# Fitting a nanobody to a PadR-family regulator

A methionine on one of the target's strands lies at the heart of this site, touched by several side chains of the starting nanobody. The target is a putative PadR-family transcriptional regulator from Bacillota.

Target sequence: MARSTQMLKGILEGCILKIISKNETYGYEICEKLIEFGFEEVTEGSVYPILIRLEKKRLLHSLMKPSPLGPMRKYYYLTNEGKDELSEFITTWYNIKKNVENVLEG

Starting nanobody: EVKLVESGGGLVQPGGSLRLSCAASGFTDDINLMGWYRQTPGKQRDLVADINDNGFTLYGDSVKGRFTISRDNTKNTVYLQMNSLKPEDTAVYYCAAMLYDDFEHAYWGQGTQVTVSS

Modelled complex:
Amino acid sequence: MARSTQMLKGILEGCILKIISKNETYGYEICEKLIEFGFEEVTEGSVYPILIRLEKKRLLHSLMKPSPLGPMRKYYYLTNEGKDELSEFITTWYNIKKNVENVLEG
Amino acid sequence: EVKLVESGGGLVQPGGSLRLSCAASGFTDDINLMGWYRQTPGKQRDLVADINDNGFTLYGDSVKGRFTISRDNTKNTVYLQMNSLKPEDTAVYYCAAMLYDDFEHAYWGQGTQVTVSS
Repeated sequence: MARSTQMLKGILEGCILKIISKNETYGYEICEKLIEFGFEEVTEGSVYPILIRLEKKRLLHSLMKPSPLGPMRKYYYLTNEGKDELSEFITTWYNIKKNVENVLEG
Repeated sequence: EVKLVESGGGLVQPGGSLRLSCAASGFTDDINLMGWYRQTPGKQRDLVADINDNGFTLYGDSVKGRFTISRDNTKNTVYLQMNSLKPEDTAVYYCAAMLYDDFEHAYWGQGTQVTVSS
């Protein structure tokens, strides 16, 4: 298991909430954006179960986008609870980041 | 043998009401989304209403305030109450379902015709 993947276990939900907060989006695009941000060890196998869990926790909801000839895509949106969770995550992350950096630099 | 069966379509005068039902059978996993979509000839299917298993709903702009979606999870059945019907609501109405682990595929019913005409 890659070292960065183990450090991410507690924060991927917050990152996914942030990506969804910017625009409606779908699972494959979320994976691509995470990779673009440098999370290259993250896969669809790690992202899709998180999306299911976040929706079951009522932090997300989804909509089927119709297609004239083919498959639907499931697009995700934050609930009000999801927006609150993202706000809490951002605050907590920057506090943790500062504390960890103080320890590592000291 | 997964199956979605719509019922309740028909001919109605402007201003009238109809109630559509869609029963899902053969699914072994919980159904996340159930919804109603409609299509007129030469156009793409449009969202009418969508509902998840926690009761969150979303409506197309043209039907807000006139249509109400509801769902009975014990029967895996979704309903669409259509009030104040207009000729523009004339279409084939399709029931759709997605499981929690469906991301790019939906199950579809055969459709039921709704015609709003004098």

Every structure and outcome here is a prediction, with no measured affinity behind it. Numbering runs sequentially along each chain, not by an antibody scheme, and the methionine is target Met64. Each candidate edits the current lead, the best binder so far, so edited residues always belong to the binder.

## CDR3 and the target's helices

Binder Phe103 rests on target Tyr48 and Ile52, Glu104 forms a salt bridge with target Arg73, and Ala106 touches target Met72. What do Phe103→Asp, Glu104→Met and Ala106→Ser do?

Result: The combination is predicted to be harmful. Asp103 hydrogen-bonds to target Tyr48 and Gly27, but the Ile52 contact, the salt bridge and a backbone bond to Met72 disappear. The new bonds probably cannot repay those losses.

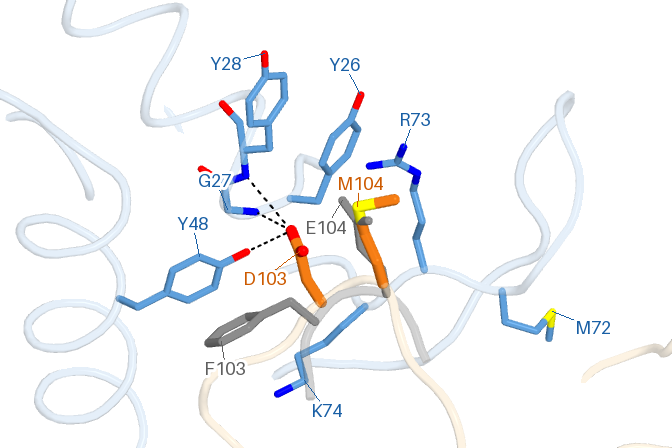
Phe103→Asp and Glu104→Met, old side chains gray and new ones orange, beside target Tyr48, Arg73 and Lys74 in blue. Throughout, dashed lines are the polar contacts of just the one model drawn; the text goes by what most predictions agree on, which may be fewer bonds.

Binder Gly35 grazes target Met64, and Phe56 lies against target His61. How do Gly35→Ile and Phe56→His fare alongside Phe103→Tyr, at target Tyr48 and Ile52?

Result: They are predicted to be severely damaging. No reliable binding arrangement emerges, so contacts cannot explain why, though crowding at the former glycine is plausible.

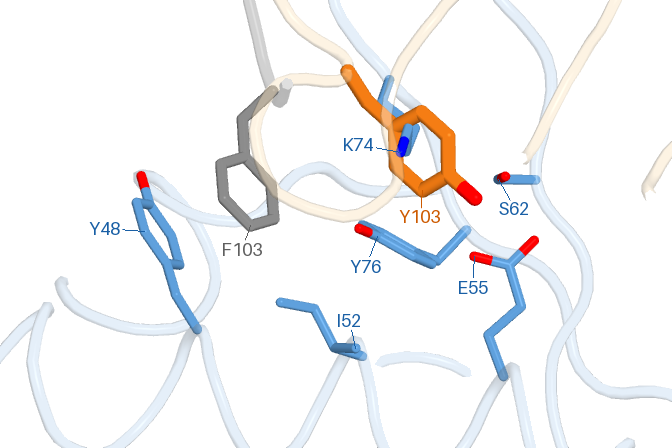
Phe103→Tyr, laid onto the earlier pose, near target Tyr48, Ile52 and Lys74.

What follows from Asn54→Glu and Ala106→Gln, whose original side chains touch target Arg58 and Met72, respectively?

Result: A harmful effect is predicted. Glu54 gains a salt bridge to Arg58, but Gln106 leaves Met72, and binder Leu33 and Tyr37 lose packing. The lost nonpolar contact may outweigh the charge pair.

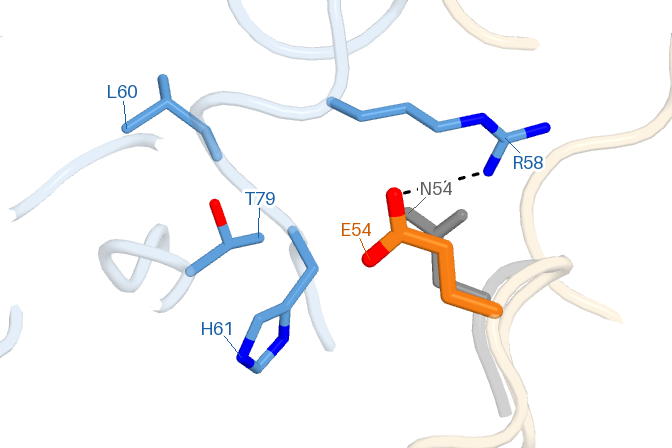
Asn54→Glu near target Arg58 and His61, with the old binder laid onto the new pose.

## The target strand and its flanks

Binder Leu33 touches target Ser62, Leu63, Met64 and Lys74, while Phe56 meets target His61 and Leu58 meets target Leu63. What happens with Leu33→Asn, Phe56→Tyr and Leu58→Tyr?

Result: This candidate is predicted to be helpful and becomes the current lead. Binder Asn33, Asn52 and Tyr58 all hydrogen-bond to the backbone of target Ser62. Tyr58 also bonds to His61, and Tyr56 reaches target Thr79. The exposed strand seems to suit polar partners, although no single edit can take the credit.

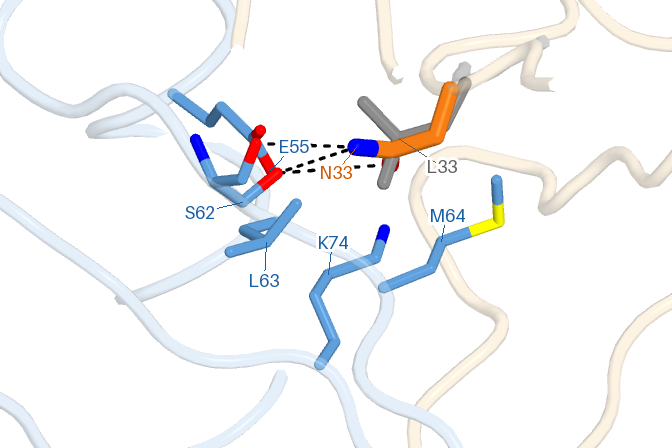
Leu33→Asn beside target Ser62, Leu63 and Met64.

Binder Tyr56 and Tyr58 now both contact target His61, and Tyr100 leans on target Glu55 and Lys56. How do Tyr56→Trp, Tyr58→Leu and Tyr100→Leu compare?

Result: Together they are predicted to be damaging. Leu100 adds target Ile52, but Trp56 loses target Thr79, and Leu58 cannot make tyrosine's hydrogen bonds. Those losses, or removal of the ring at position 100, may be responsible.

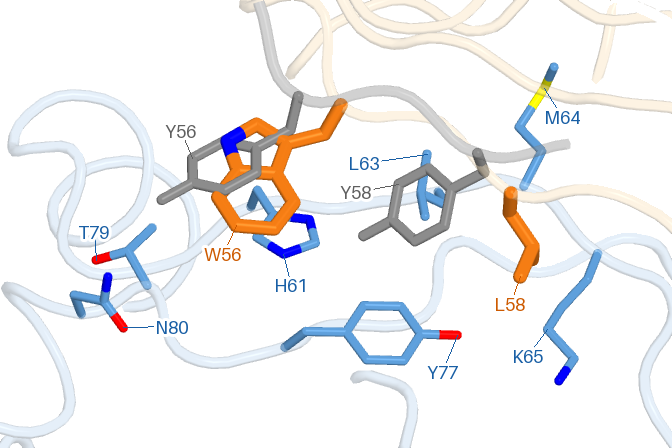
Tyr58→Leu and Tyr56→Trp near target His61, Leu63 and Thr79.

Binder Ala97 only brushes target Met64. What if Ala97→Tyr accompanies Tyr100→Asn, replacing the ring against target Glu55 and Lys56?

Result: The pair is predicted to be harmful. Tyr97 adds no firm contact. Asn100 keeps the backbone bond to target Lys74 but loses the helix packing, which a short polar side chain probably cannot supply.

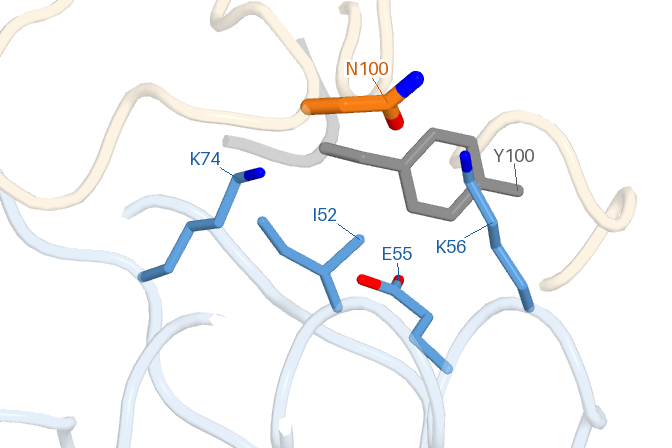
Tyr100→Asn beside target Glu55, Lys56 and Lys74.

Binder Asn33 bonds to target Ser62, Ala97 skims target Met64, and Phe103 covers target Tyr48 and Ile52. What comes of Asn33→Lys, Ala97→Phe and Phe103→Asp?

Result: Severe damage is predicted, and the complex cannot be modelled with confidence. Two new charges in closely fitted positions could be costly, but the cause is unresolved.

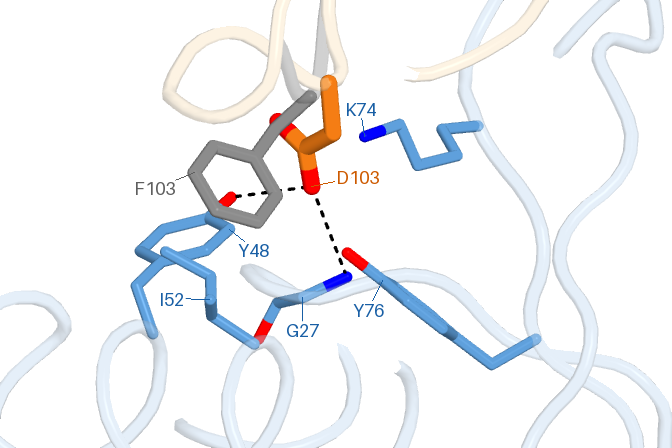
Phe103→Asp with target Tyr48, Ile52 and Lys74.

## Around target Arg58 and Met64

Binder Asp53 has no lasting target contact, and Asn54 just reaches target Arg58 and Leu60. What is the effect of Asp53→Ser with Asn54→Leu?

Result: These edits are predicted to be advantageous and are carried forward. Leu54 settles against Arg58, plausibly along its nonpolar stem, and the pose shifts. Binder Leu47, Asp50 and Asn52 gain contacts with target Met72, Met64 and His61, respectively, while binder Asn33 and Tyr37 each lose a hydrogen bond. The benefit may come from the whole rearrangement.

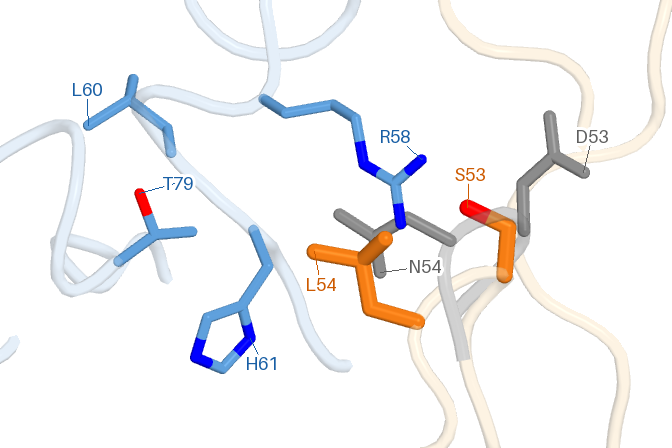
Asn54→Leu and Asp53→Ser near target Arg58, Leu60 and His61.

Binder Met98 touches target Met64 and Lys74, the backbone of Asp102 bonds to that lysine, and Ala106 now lacks a steady partner. How do Met98→Tyr, Asp102→Gln and Ala106→Pro fare?

Result: Predicted to be helpful, all three join the current lead. Tyr98 stays on Met64 and Gln102 keeps the backbone bond. Binder Asn33 regains Met64, and the backbone of binder Leu99 bonds to Lys74. Pro106 has no steady contact but might stiffen the loop.

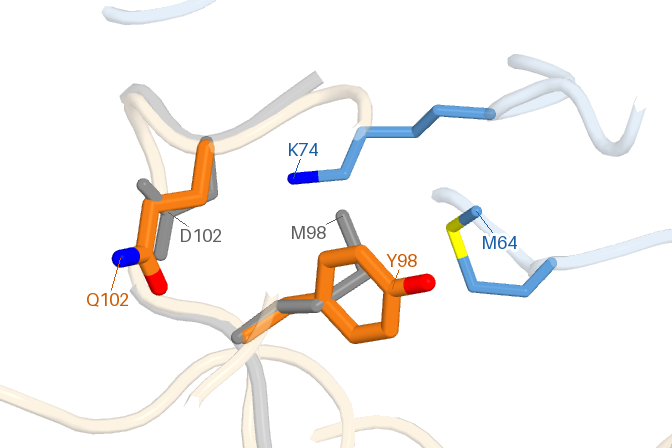
Met98→Tyr and Asp102→Gln beside target Met64 and Lys74.

Binder Asn32 hydrogen-bonds to target Glu55 and Ser62, Leu54 lies on target Arg58 and His61, and Phe103 contacts target Tyr48, Ile52 and Lys74. What about Asn32→Met, Leu54→Trp and Phe103→Met?

Result: The set is predicted to be very harmful. Trp54 adds contact with Glu55, but Met32 makes no hydrogen bonds, Met103 retains only Tyr48, and binder Gln102 releases Lys74. The lost polar bonds are a likely contributor.

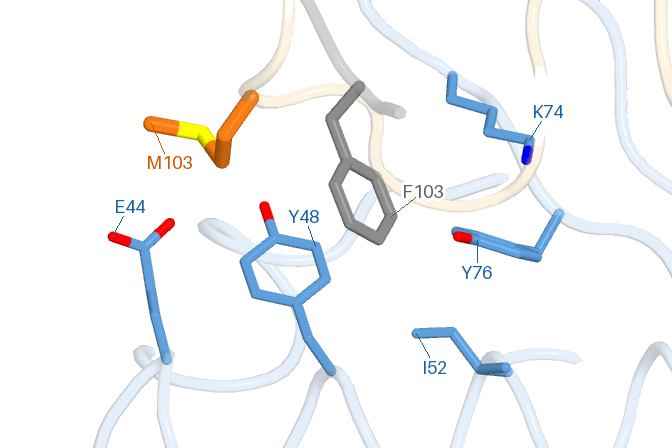
Phe103→Met near target Tyr48, Ile52 and Lys74.

Binder Asn32 bonds to target Glu55 and Ser62, while Asn33 and Asp50 bond to the target backbone at Ser62 and Met64. What do Asn32→Gln, Asn33→Asp and Asp50→Arg bring?

Result: They are predicted to be highly damaging, leaving no dependable pose to inspect. This hydrogen-bond network may be sensitive to side-chain length and charge.

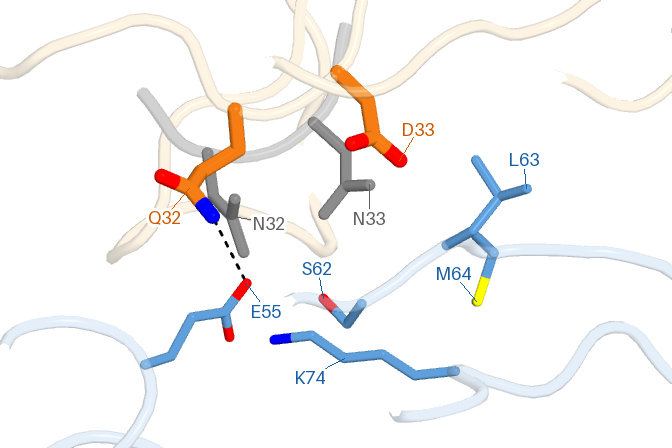
Asn33→Asp and Asn32→Gln with target Glu55, Ser62 and Met64.

With binder Leu54 on target Arg58 and His61, and Tyr98 on target Met64, how do Leu54→Phe and Tyr98→Arg perform?

Result: The prediction is that they are harmful. Both keep their partners and Phe54 adds target Thr79, but binder Asn33 loses Met64. The contacts explain little, though a charge may sit poorly against methionine.

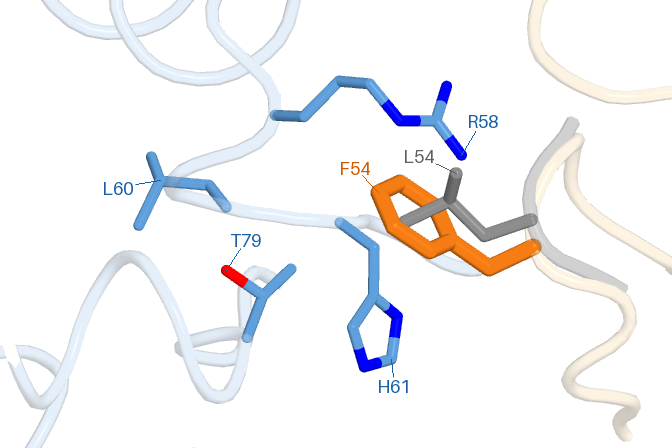
Leu54→Phe beside target Arg58, His61 and Thr79.

## The aromatic positions of CDR2 and CDR3

Binder Tyr56 touches target His61 and Leu63, Tyr98 covers target Met64, and Tyr100 meets target Glu55 and Lys56. What follows from Tyr56→Ile, Tyr98→Trp and Tyr100→Phe?

Result: The edits are predicted to be harmless but bring no gain, so the current lead stays. Each new side chain keeps the same partners, suggesting that these tyrosine hydroxyls are dispensable.

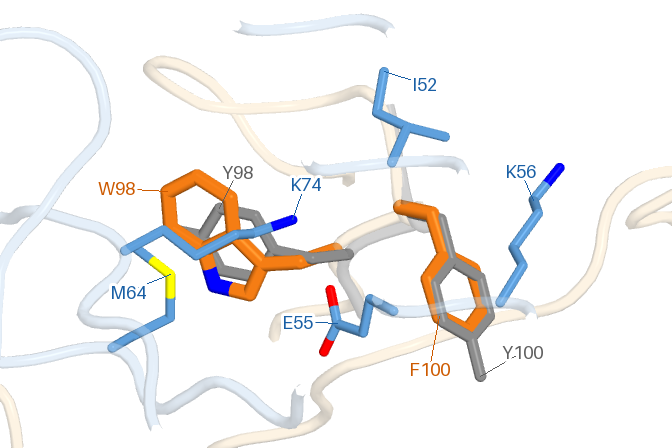
Tyr100→Phe and Tyr98→Trp near target Glu55, Lys56 and Met64.

Binder Thr57 grazes target Leu63, Tyr58 now lies on target Lys65 and Pro66, and Phe103 meets target Tyr48, Ile52 and Lys74. How do Thr57→Ser, Tyr58→Val and Phe103→His fare?

Result: They are predicted to be tolerated, with little change, and are not kept. Ser57 still grazes Leu63, Val58 moves onto it, and His103 touches only Tyr48. The Ile52 contact therefore seems inessential here.

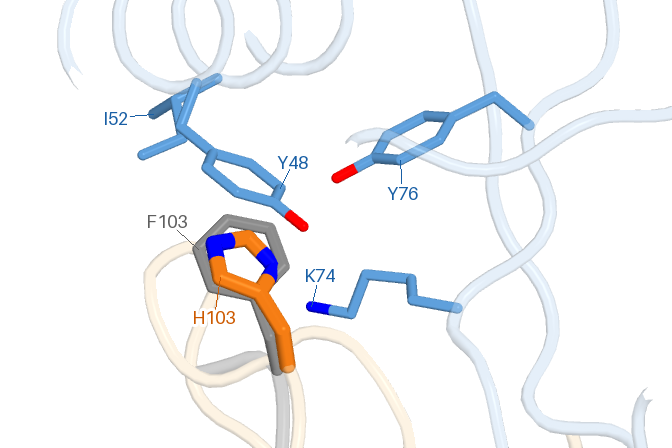
Phe103→His beside target Tyr48, Ile52 and Lys74.

Neither Ser53 nor His105 of the binder holds a steady target contact. What if Ser53→Asp and His105→Asn accompany Tyr58→Val, replacing the ring on target Lys65 and Pro66?

Result: A neutral effect is predicted, and the current lead stands. Val58 again finds target Leu63, while the other two remain unengaged. Restoring Asp53 at no evident cost hints that Leu54 mattered more in their earlier pairing.

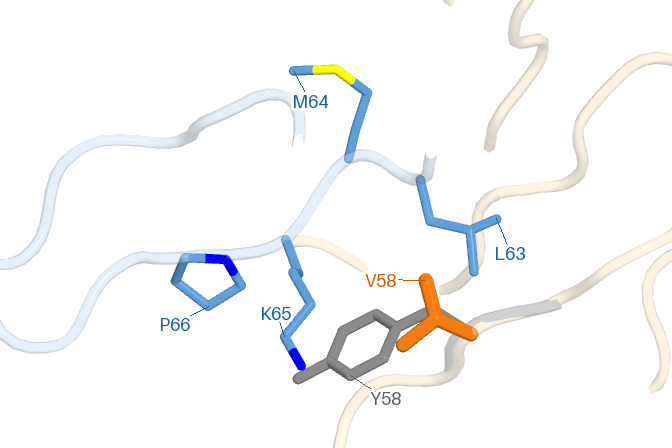
Tyr58→Val near target Leu63, Lys65 and Pro66.

What happens when the same Tyr58→Val and His105→Asn come with Tyr100→Phe, at target Glu55 and Lys56?

Result: This candidate is predicted to be harmless, roughly matching the current lead without replacing it. Val58 touches target Leu63 and Lys65, and Phe100 preserves tyrosine's contacts, so the ring alone appears sufficient.

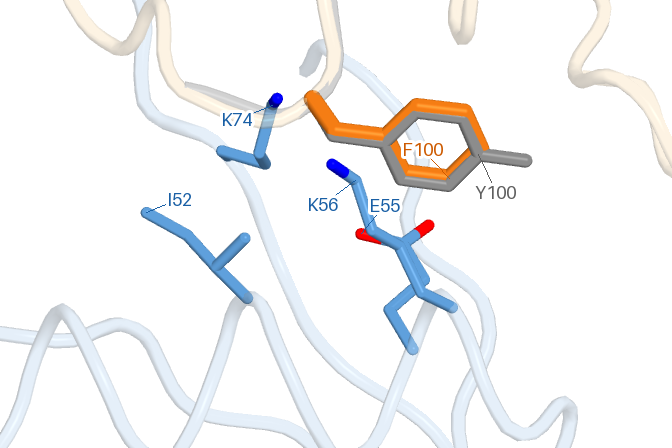
Tyr100→Phe beside target Glu55, Lys56 and Lys74.

## The whole interface

The best design carries Leu33→Asn, Asp53→Ser, Asn54→Leu, Phe56→Tyr, Leu58→Tyr, Met98→Tyr, Asp102→Gln and Ala106→Pro. Together these are predicted to be highly advantageous over the start, with a confidently modelled interface.

Final nanobody: EVKLVESGGGLVQPGGSLRLSCAASGFTDDINNMGWYRQTPGKQRDLVADINSLGYTYYGDSVKGRFTISRDNTKNTVYLQMNSLKPEDTAVYYCAAYLYDQFEHPYWGQGTQVTVSS

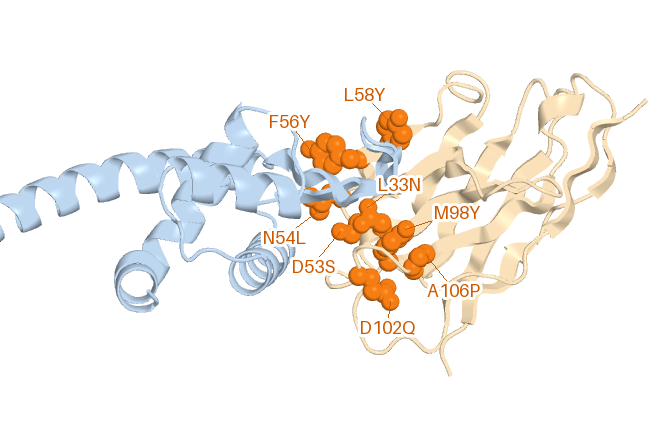
The final complex, with the target pale blue, the binder pale orange and side chains that differ from the start as orange spheres.

Along the target strand from His61 to Met64, the predictions favor short hydrogen-bonding side chains: binder Asn32, Asn33, Asp50 and Asn52. They also favor leucine at binder position 54 against target Arg58, and aromatic rings at 98 on target Met64, at 100 on target Glu55 and Lys56, and at 103 on target Tyr48. The CDR3 backbone completes the interface by bonding to target Lys74. In the final pose, binder positions 56 and 58 also accept smaller nonpolar side chains, and 53 and 105 appear permissive.

The predictions disfavor candidates with a charge at binder position 33, arginine at 50 or 98, longer side chains at 32, glutamate or large rings at 54, bulk at 35 or 97, no ring at 100, or aspartate, methionine or tyrosine at 103. Each of these comes bundled with other edits, so they are cautions, not isolated causes.